Scientist: The target is a protein from Photorhabdus luminescens subsp. laumondii TTO1, genome segment 11/17.

Target sequence: MQKIRLWIISNYNYPVIVNNESLVVDIDTDKSIARFTVWDDLSCMLEILDVDTEKYIINERRELASDNEVIEAFKEFHSLLN

Starting nanobody sequence: EVQLVESGGGLVQPGGSLRLSCAASGFTFSRNTMGWFRQAPGQEREFVALIVFLWGGTDYEDSAKGRFTISRDNAKNTVYLQMNSLKPEDTGVYFCAAGFGPVRDLRNYDYWGQGTQVTVSS

A model of the two together, with the target as the first chain:
């Protein structure tokens, strides 16, 4: 979890909330609200909602095998904003 | 530590009322969808009600409409379920859950309480 947190804060200015069992990044844009969650077991939840339609753009749970795979998932998540 | 703690369950006669509470700690409560689910003996856990933080919208399963009201107090990190006109069919363990989007699917709720028993019996 620490490597993932450090990578995110080194590359982005979003607040990162760390719980005992999870890391959460909430991102708001003009058109969407979004949440990236990763747990200690490297499962992730990628969620982006369109604020006008109130429907998910992405709503996807992934079970990943490494910190690097989580970082790649976060890059994908971020590329889908807006 | 993320915790959801339900209270307010009990035994009540048909037609009676109960108010369930769910106190949340360990995360930003005001940015979550909060939901109530119930599990009757021998049944799967089923959606009852939700409240979305972003626009305050609510959703209810059909039999709860007009009888149950979900509300939230962000200052207390607490969500409530006011249950009126209770029926024996409402008997079960009621779980509080926290998720992100406005969905009824229990798989979209990442944090769960321990449950509180509601029994409606004459």
């Amino acid at each position: 979890m620490q490597k993932i947190r450090l990578w995110i804060i080194s590359n982005y200015n979003y607040p990162v909330i760390v719980n005992n069992e999870s890391l959460v990044v909430d991102i708001d844009t003009d058109k969407s609200i979004a949440r990236f969650t990763v747990w200690d077991d490297l499962s992730c939840m990628l969620e982006i909602l369109d604020v006008d339609t109130e429907k998910y753009i992405i709503n996807e749970r992934r079970e990943l095998a490494s910190d690097n795979e989580v970082i790649e998932a976060f890059k994908e998540f971020h590329s889908l904003l807006n | 530590e993320v915790q959801l703690v339900e209270s307010g369950g009990g035994l009540v006669q048909p037609g009676g009322s109960l108010r369930l509470s769910c106190a949340a700690s360990g995360f930003t409560f005001s940015r979550n969808t909060m939901g109530w689910f119930r599990q009757a003996p021998g049944q799967e856990r089923e959606f009852v009600a939700l409240i979305v933080f972003l626009w305050g919208g609510t959703d209810y399963e059909d039999s709860a409409k007009g009888r149950f009201t979900i509300s939230r107090d962000n200052a207390k990190n607490t969500v409530y379920l006011q249950m009126n006109s209770l029926k024996p069919e409402d008997t079960g363990v009621y779980f509080c859950a926290a998720g992100f989007g406005p969905v009824r699917d229990l798989r979209n709720y990442d944090y769960w309480g321990q449950g509180t028993q509601v029994t409606v019996s004459s």

Colleague: Every structure and outcome here is a computed prediction, unconfirmed by experiment.

Scientist: Numbering sequentially along each chain, if I introduce Arg31 to His in the binder's CDR1 and Asn108 to Leu in CDR3, does binding go down?

Colleague: Yes, predicted binding drops. Arg31 forms salt bridges with target Asp26 and Asp28, and Asn108 hydrogen-bonds to target Asn59. Both swaps probably sacrifice polar contacts, though the variant has no reliable pose.

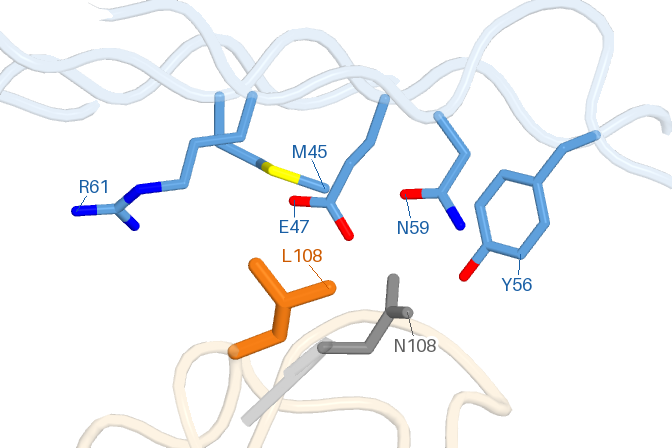
Asn108 to Leu, with the old side chain gray, the new one orange, and target residues including Asn59 blue. Each close-up shows one of several predicted models, with close polar atoms joined by dashes; a bond that most other predictions lack is treated as absent in the text.

Scientist: Does the variant with Arg31 to Tyr and Asn108 to Tyr lose affinity?

Colleague: Yes, predicted affinity is lost. Its placement is uncertain, but neutral tyrosine cannot replace arginine's salt bridges.

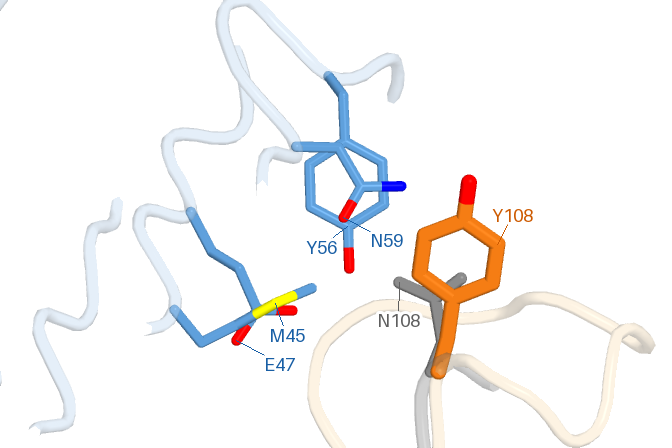
Asn108 to Tyr, overlaid on the parent pose, with target Met45, Tyr56 and Asn59.

Scientist: Is binding impaired by Gly99 to Val and Gly101 to Leu in CDR3?

Colleague: Yes, modelled binding is impaired. Gly99 grazes target Arg35, and Gly101 makes a backbone hydrogen bond with target Tyr56. Added side chains may crowd or stiffen the loop, although no dependable structure shows this.

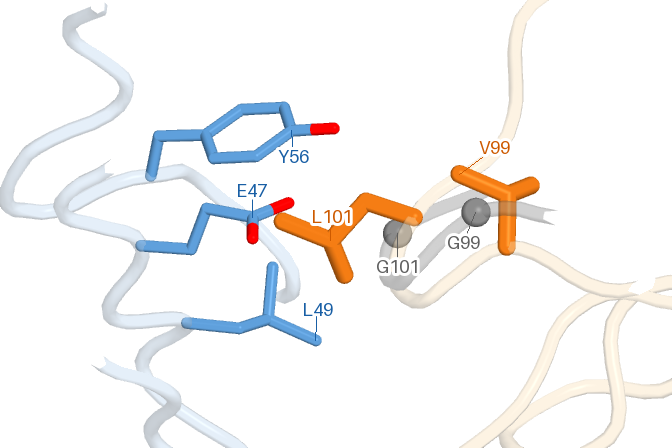
Gly99 to Val and Gly101 to Leu, with target Glu47, Leu49 and Tyr56.

Scientist: How would you describe the impact of Val52 to Lys in CDR2?

Colleague: Negligible, the prediction suggests. Val52 has no steady partner, whereas lysine lies against target Glu54, and binder Phe53 and Leu54 gain contacts. Losses elsewhere, including Arg31's salt bridge to target Asp26, may offset that. The parent sequence stays unchanged.

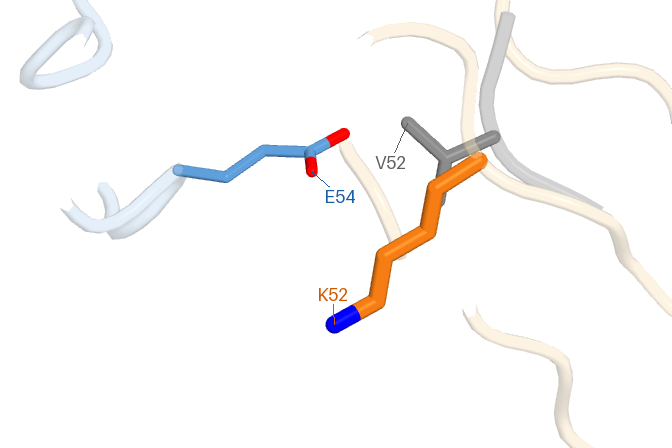
Val52 to Lys, with target Glu54.

Scientist: Do Asn32 to Ser in CDR1 and Pro102 to Leu in CDR3 compromise recognition?

Colleague: Yes, predicted recognition is compromised. Asn32 hydrogen-bonds to target Arg35, and Pro102 rests against target Leu49. The new contacts are unclear, but serine may fall short and leucine may loosen the loop.

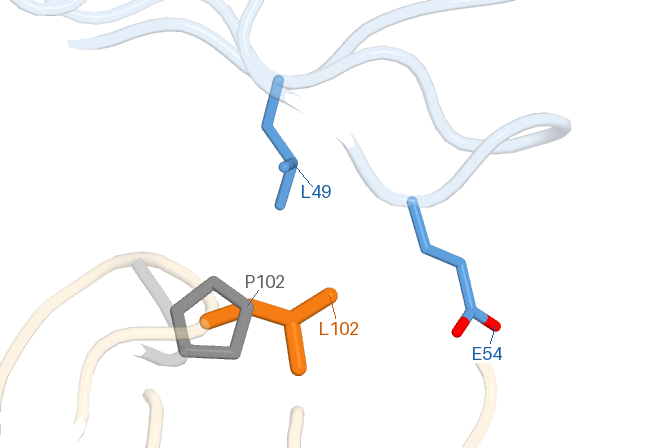
Pro102 to Leu, with target Leu49 and Glu54.

Scientist: So if I introduce Gly26 to His in CDR1 and Phe100 to Gln in CDR3, does binding go down?

Colleague: Yes, it is predicted to drop. Gly26 only brushes target Asn19, while Phe100 nestles against target Ile33, Ala34, Arg35 and Glu47. Losing that ring is a plausible cause, but the swaps come together and the pose is unresolved.

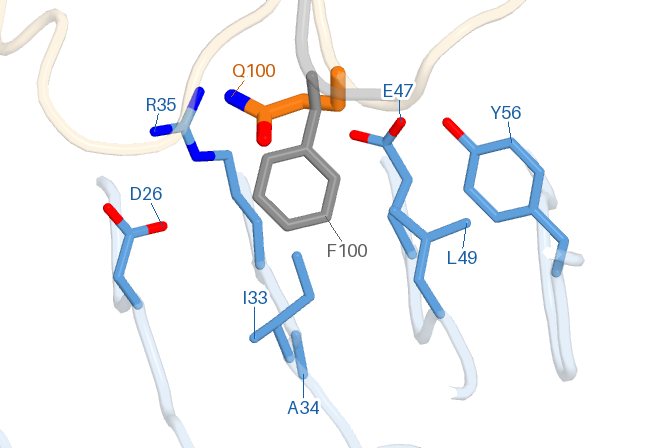
Phe100 to Gln, overlaid on the parent pose, with target Ile33, Arg35 and Glu47.

Scientist: Does the variant with Leu54 to Trp in CDR2 and Phe100 to His lose affinity?

Colleague: Yes, computed affinity falls. Both original residues touch target Ile33. Bulkier tryptophan and more polar histidine may suit that hydrophobic spot poorly, though their positions are uncertain.

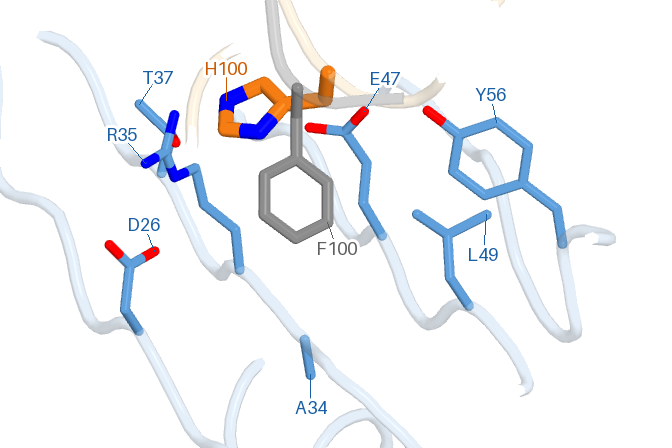
Phe100 to His, overlaid on the parent pose, with target Ala34, Arg35 and Glu47.

Scientist: Is binding impaired by Leu54 to Ile and Trp55 to Ser in CDR2?

Colleague: Not at all; predicted binding is enhanced. Ile54 keeps the contact with target Ile33 and reaches target Glu54. Where Trp55 merely leans on that loop glutamate, Ser55 makes backbone and side-chain hydrogen bonds, which plausibly suit it better. Both swaps enter the parent sequence.

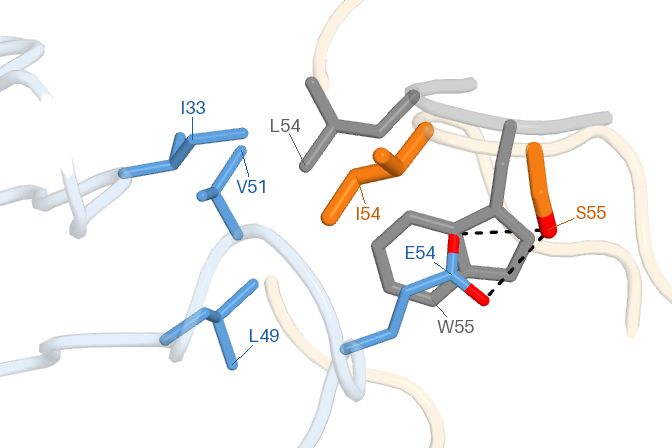
Leu54 to Ile and Trp55 to Ser, with target Ile33 and Glu54.

Scientist: How would you describe the impact of Ile54 to Leu with Val103 to Ser in CDR3?

Colleague: Positive, by the prediction. Leu54 touches target Val51 as well as Ile33 and Glu54, while Ser103 retains little of valine's contact with target Tyr56. Leucine's broader packing may help, but neither swap is isolated. Both carry forward.

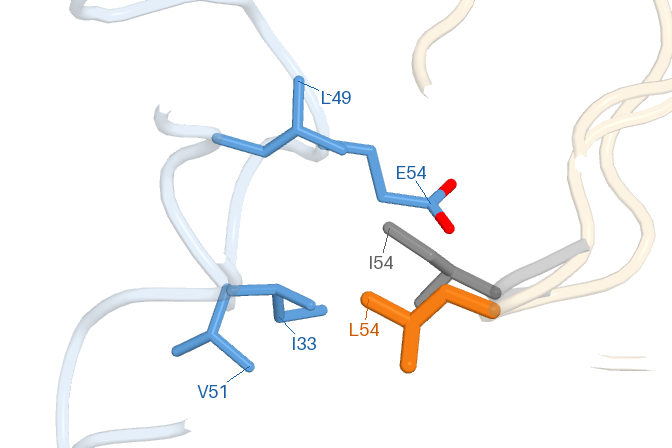
Ile54 to Leu, with target Ile33, Val51 and Glu54.

Scientist: Do Arg31 to His and Pro102 to Met compromise recognition?

Colleague: Yes, predicted recognition suffers badly. No trustworthy pose emerges, but the swaps remove both the charge that pairs with target Asp26 and Asp28 and the rigid ring beside target Leu49.

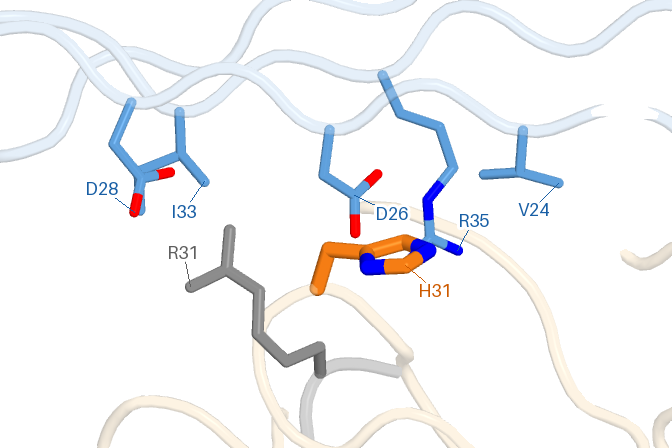
Arg31 to His, overlaid on the parent pose, with target Asp26, Asp28 and Arg35.

Scientist: If I introduce Arg31 to Asn and Pro102 to Leu, does binding go down?

Colleague: Yes, modelled binding drops steeply. The same contacts are at stake, and the geometry is again unsettled. Presumably asparagine cannot stand in for the charge, or leucine for proline's backbone constraint.

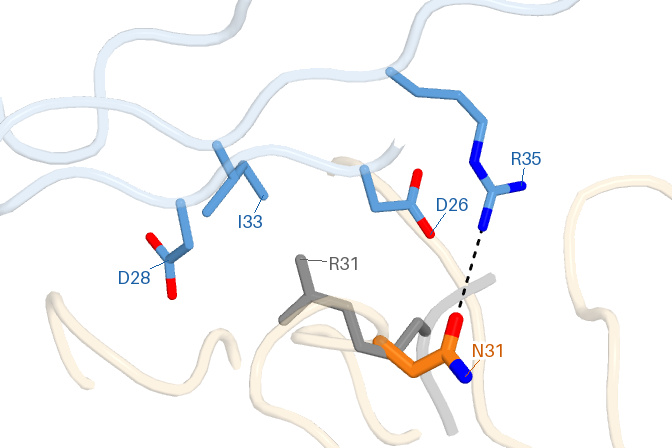
Arg31 to Asn, with target Asp26, Asp28 and Arg35.

Scientist: Does the variant with Phe100 to Arg and Arg107 to Trp in CDR3 lose affinity?

Colleague: Yes, a large loss is predicted. In this parent, Phe100 also reaches target Leu49, while Arg107 only skims target Arg61. Without a credible pose, I can only infer that a charge fits poorly among those hydrophobic residues and beside target Arg35.

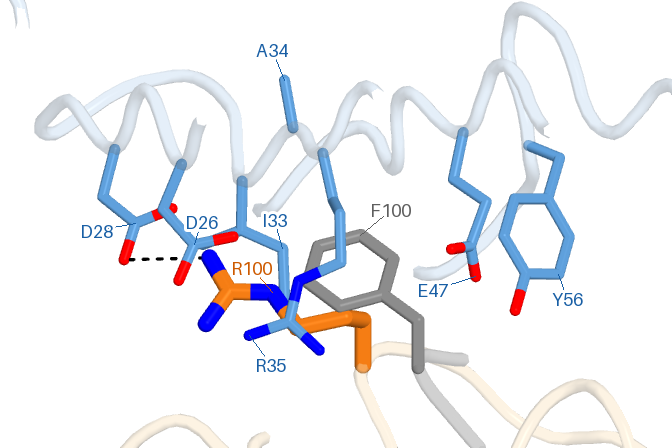
Phe100 to Arg, with target Ile33, Arg35 and Glu47.

Scientist: Is binding impaired by Phe100 to Tyr alone?

Colleague: Yes, predicted binding is severely impaired. Tyrosine adds only a hydroxyl, so the ring's seat against the target strands may lack room or a partner for it. The structure is too uncertain to say which.

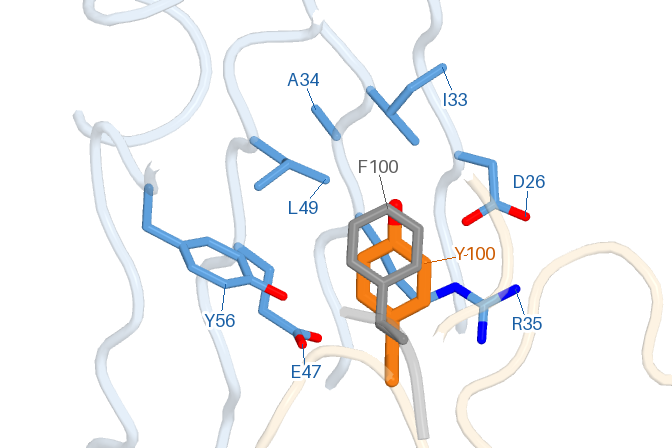
Phe100 to Tyr, with target Ile33, Ala34, Arg35 and Leu49.

Scientist: How would you describe the impact of Arg31 to Gly with Asn32 to Glu?

Colleague: Strongly negative, in the prediction. Glycine cannot form Arg31's salt bridges, and both original residues hydrogen-bond to target Arg35. Glutamate might pair with that arginine, but the nearby target aspartates could repel it. The new arrangement remains undetermined.

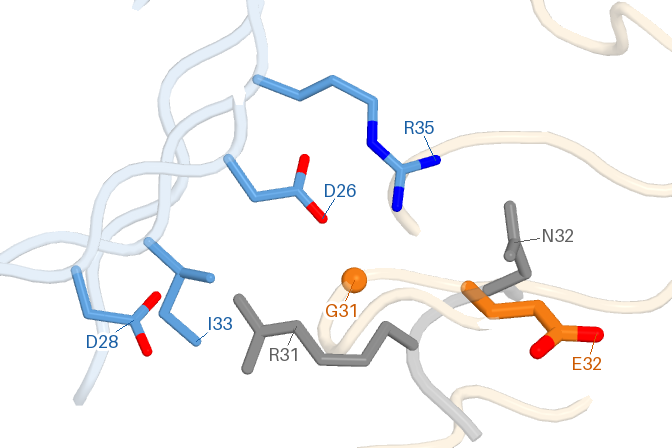
Arg31 to Gly and Asn32 to Glu, overlaid on the parent pose, with target Asp26, Asp28 and Arg35.

Scientist: Do Asn108 to Tyr and Asp110 to Gln in CDR3 compromise recognition?

Colleague: No, predicted recognition improves. Asp110 forms a salt bridge with target Arg61 but sits near the negative target Glu47. Neutral Gln110 instead hydrogen-bonds to target Arg35, Thr37 and Glu47, probably relieving repulsion. Tyr108 lies against target Met45 and Tyr56 and bonds to the backbone of target Asn59. This becomes the parent sequence.

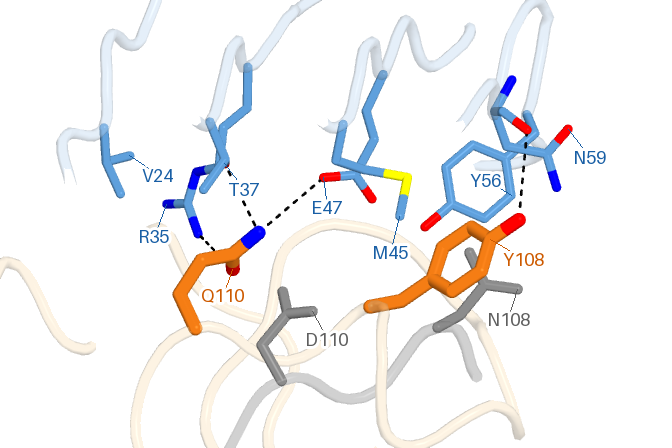
Asp110 to Gln and Asn108 to Tyr, with target Arg35, Thr37, Met45, Glu47 and Asn59.

Scientist: So if I introduce Tyr108 to Asn, does binding go down?

Colleague: No, predicted binding goes up. Asn108 keeps the contact with target Met45 and hydrogen-bonds to target Glu47, Tyr56 and Asn59, so a small amide seems to fit better than a ring. The swap is kept. Since it restores asparagine, it also isolates Asp110 to Gln as a predicted gain.

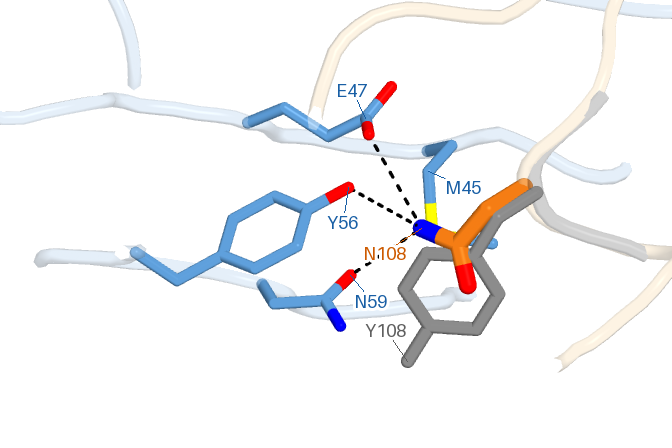
Tyr108 to Asn, with target Met45, Glu47, Tyr56 and Asn59.

Scientist: Does the variant with Phe100 to Val and Arg107 to Tyr lose affinity?

Colleague: Yes, computed affinity falls sharply. Val100 still touches target Arg35 and Glu47 but loses Ile33, Ala34 and Leu49. Tyr107 stays against target Arg61 without arginine's like charge. Lost hydrophobic packing is the likelier cause, though the swaps aren't separated.

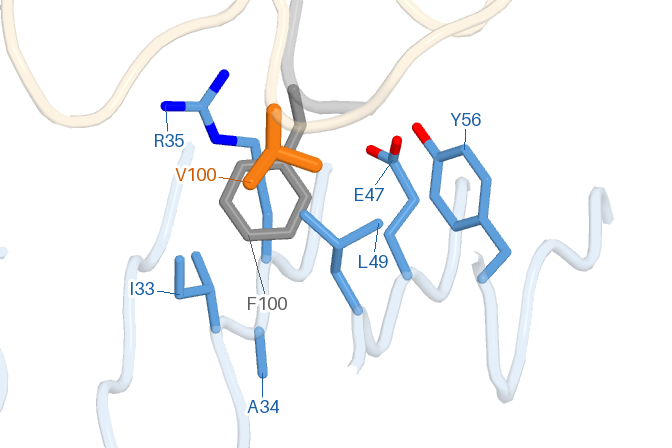
Phe100 to Val, with target Ile33, Ala34, Arg35, Glu47 and Leu49.

Scientist: Which variant ranks best overall?

Colleague: The one carrying Trp55 to Ser, Val103 to Ser and Asp110 to Gln. It is predicted to bind far better than the start, with a confidently modelled interface.

Final sequence: EVQLVESGGGLVQPGGSLRLSCAASGFTFSRNTMGWFRQAPGQEREFVALIVFLSGGTDYEDSAKGRFTISRDNAKNTVYLQMNSLKPEDTGVYFCAAGFGPSRDLRNYQYWGQGTQVTVSS

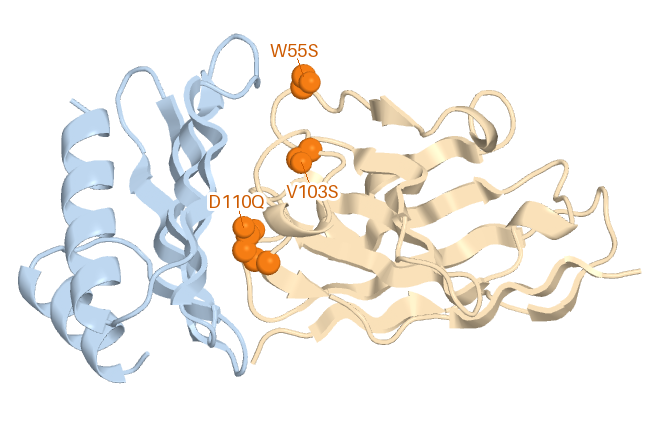
The whole final complex, with the target pale blue, the binder pale orange, and side chains that differ from the start as orange spheres.

Scientist: What does this target want from a binder?

Colleague: The predictions favor phenylalanine at binder position 100, set against the target strands, and neutral amides at 108 and 110 that hydrogen-bond around target Glu47. In CDR2 they favor an aliphatic residue at 54 against target Ile33, with serine at 55 bonding to target Glu54.

They also favor keeping binder Arg31 for target Asp28, Asn32 for target Arg35, and Gly101 and Pro102 beside target Tyr56, although that evidence comes from paired swaps. They argue against an acid at binder position 110, a bulky ring in place of Asn108, and replacing Phe100, even with tyrosine.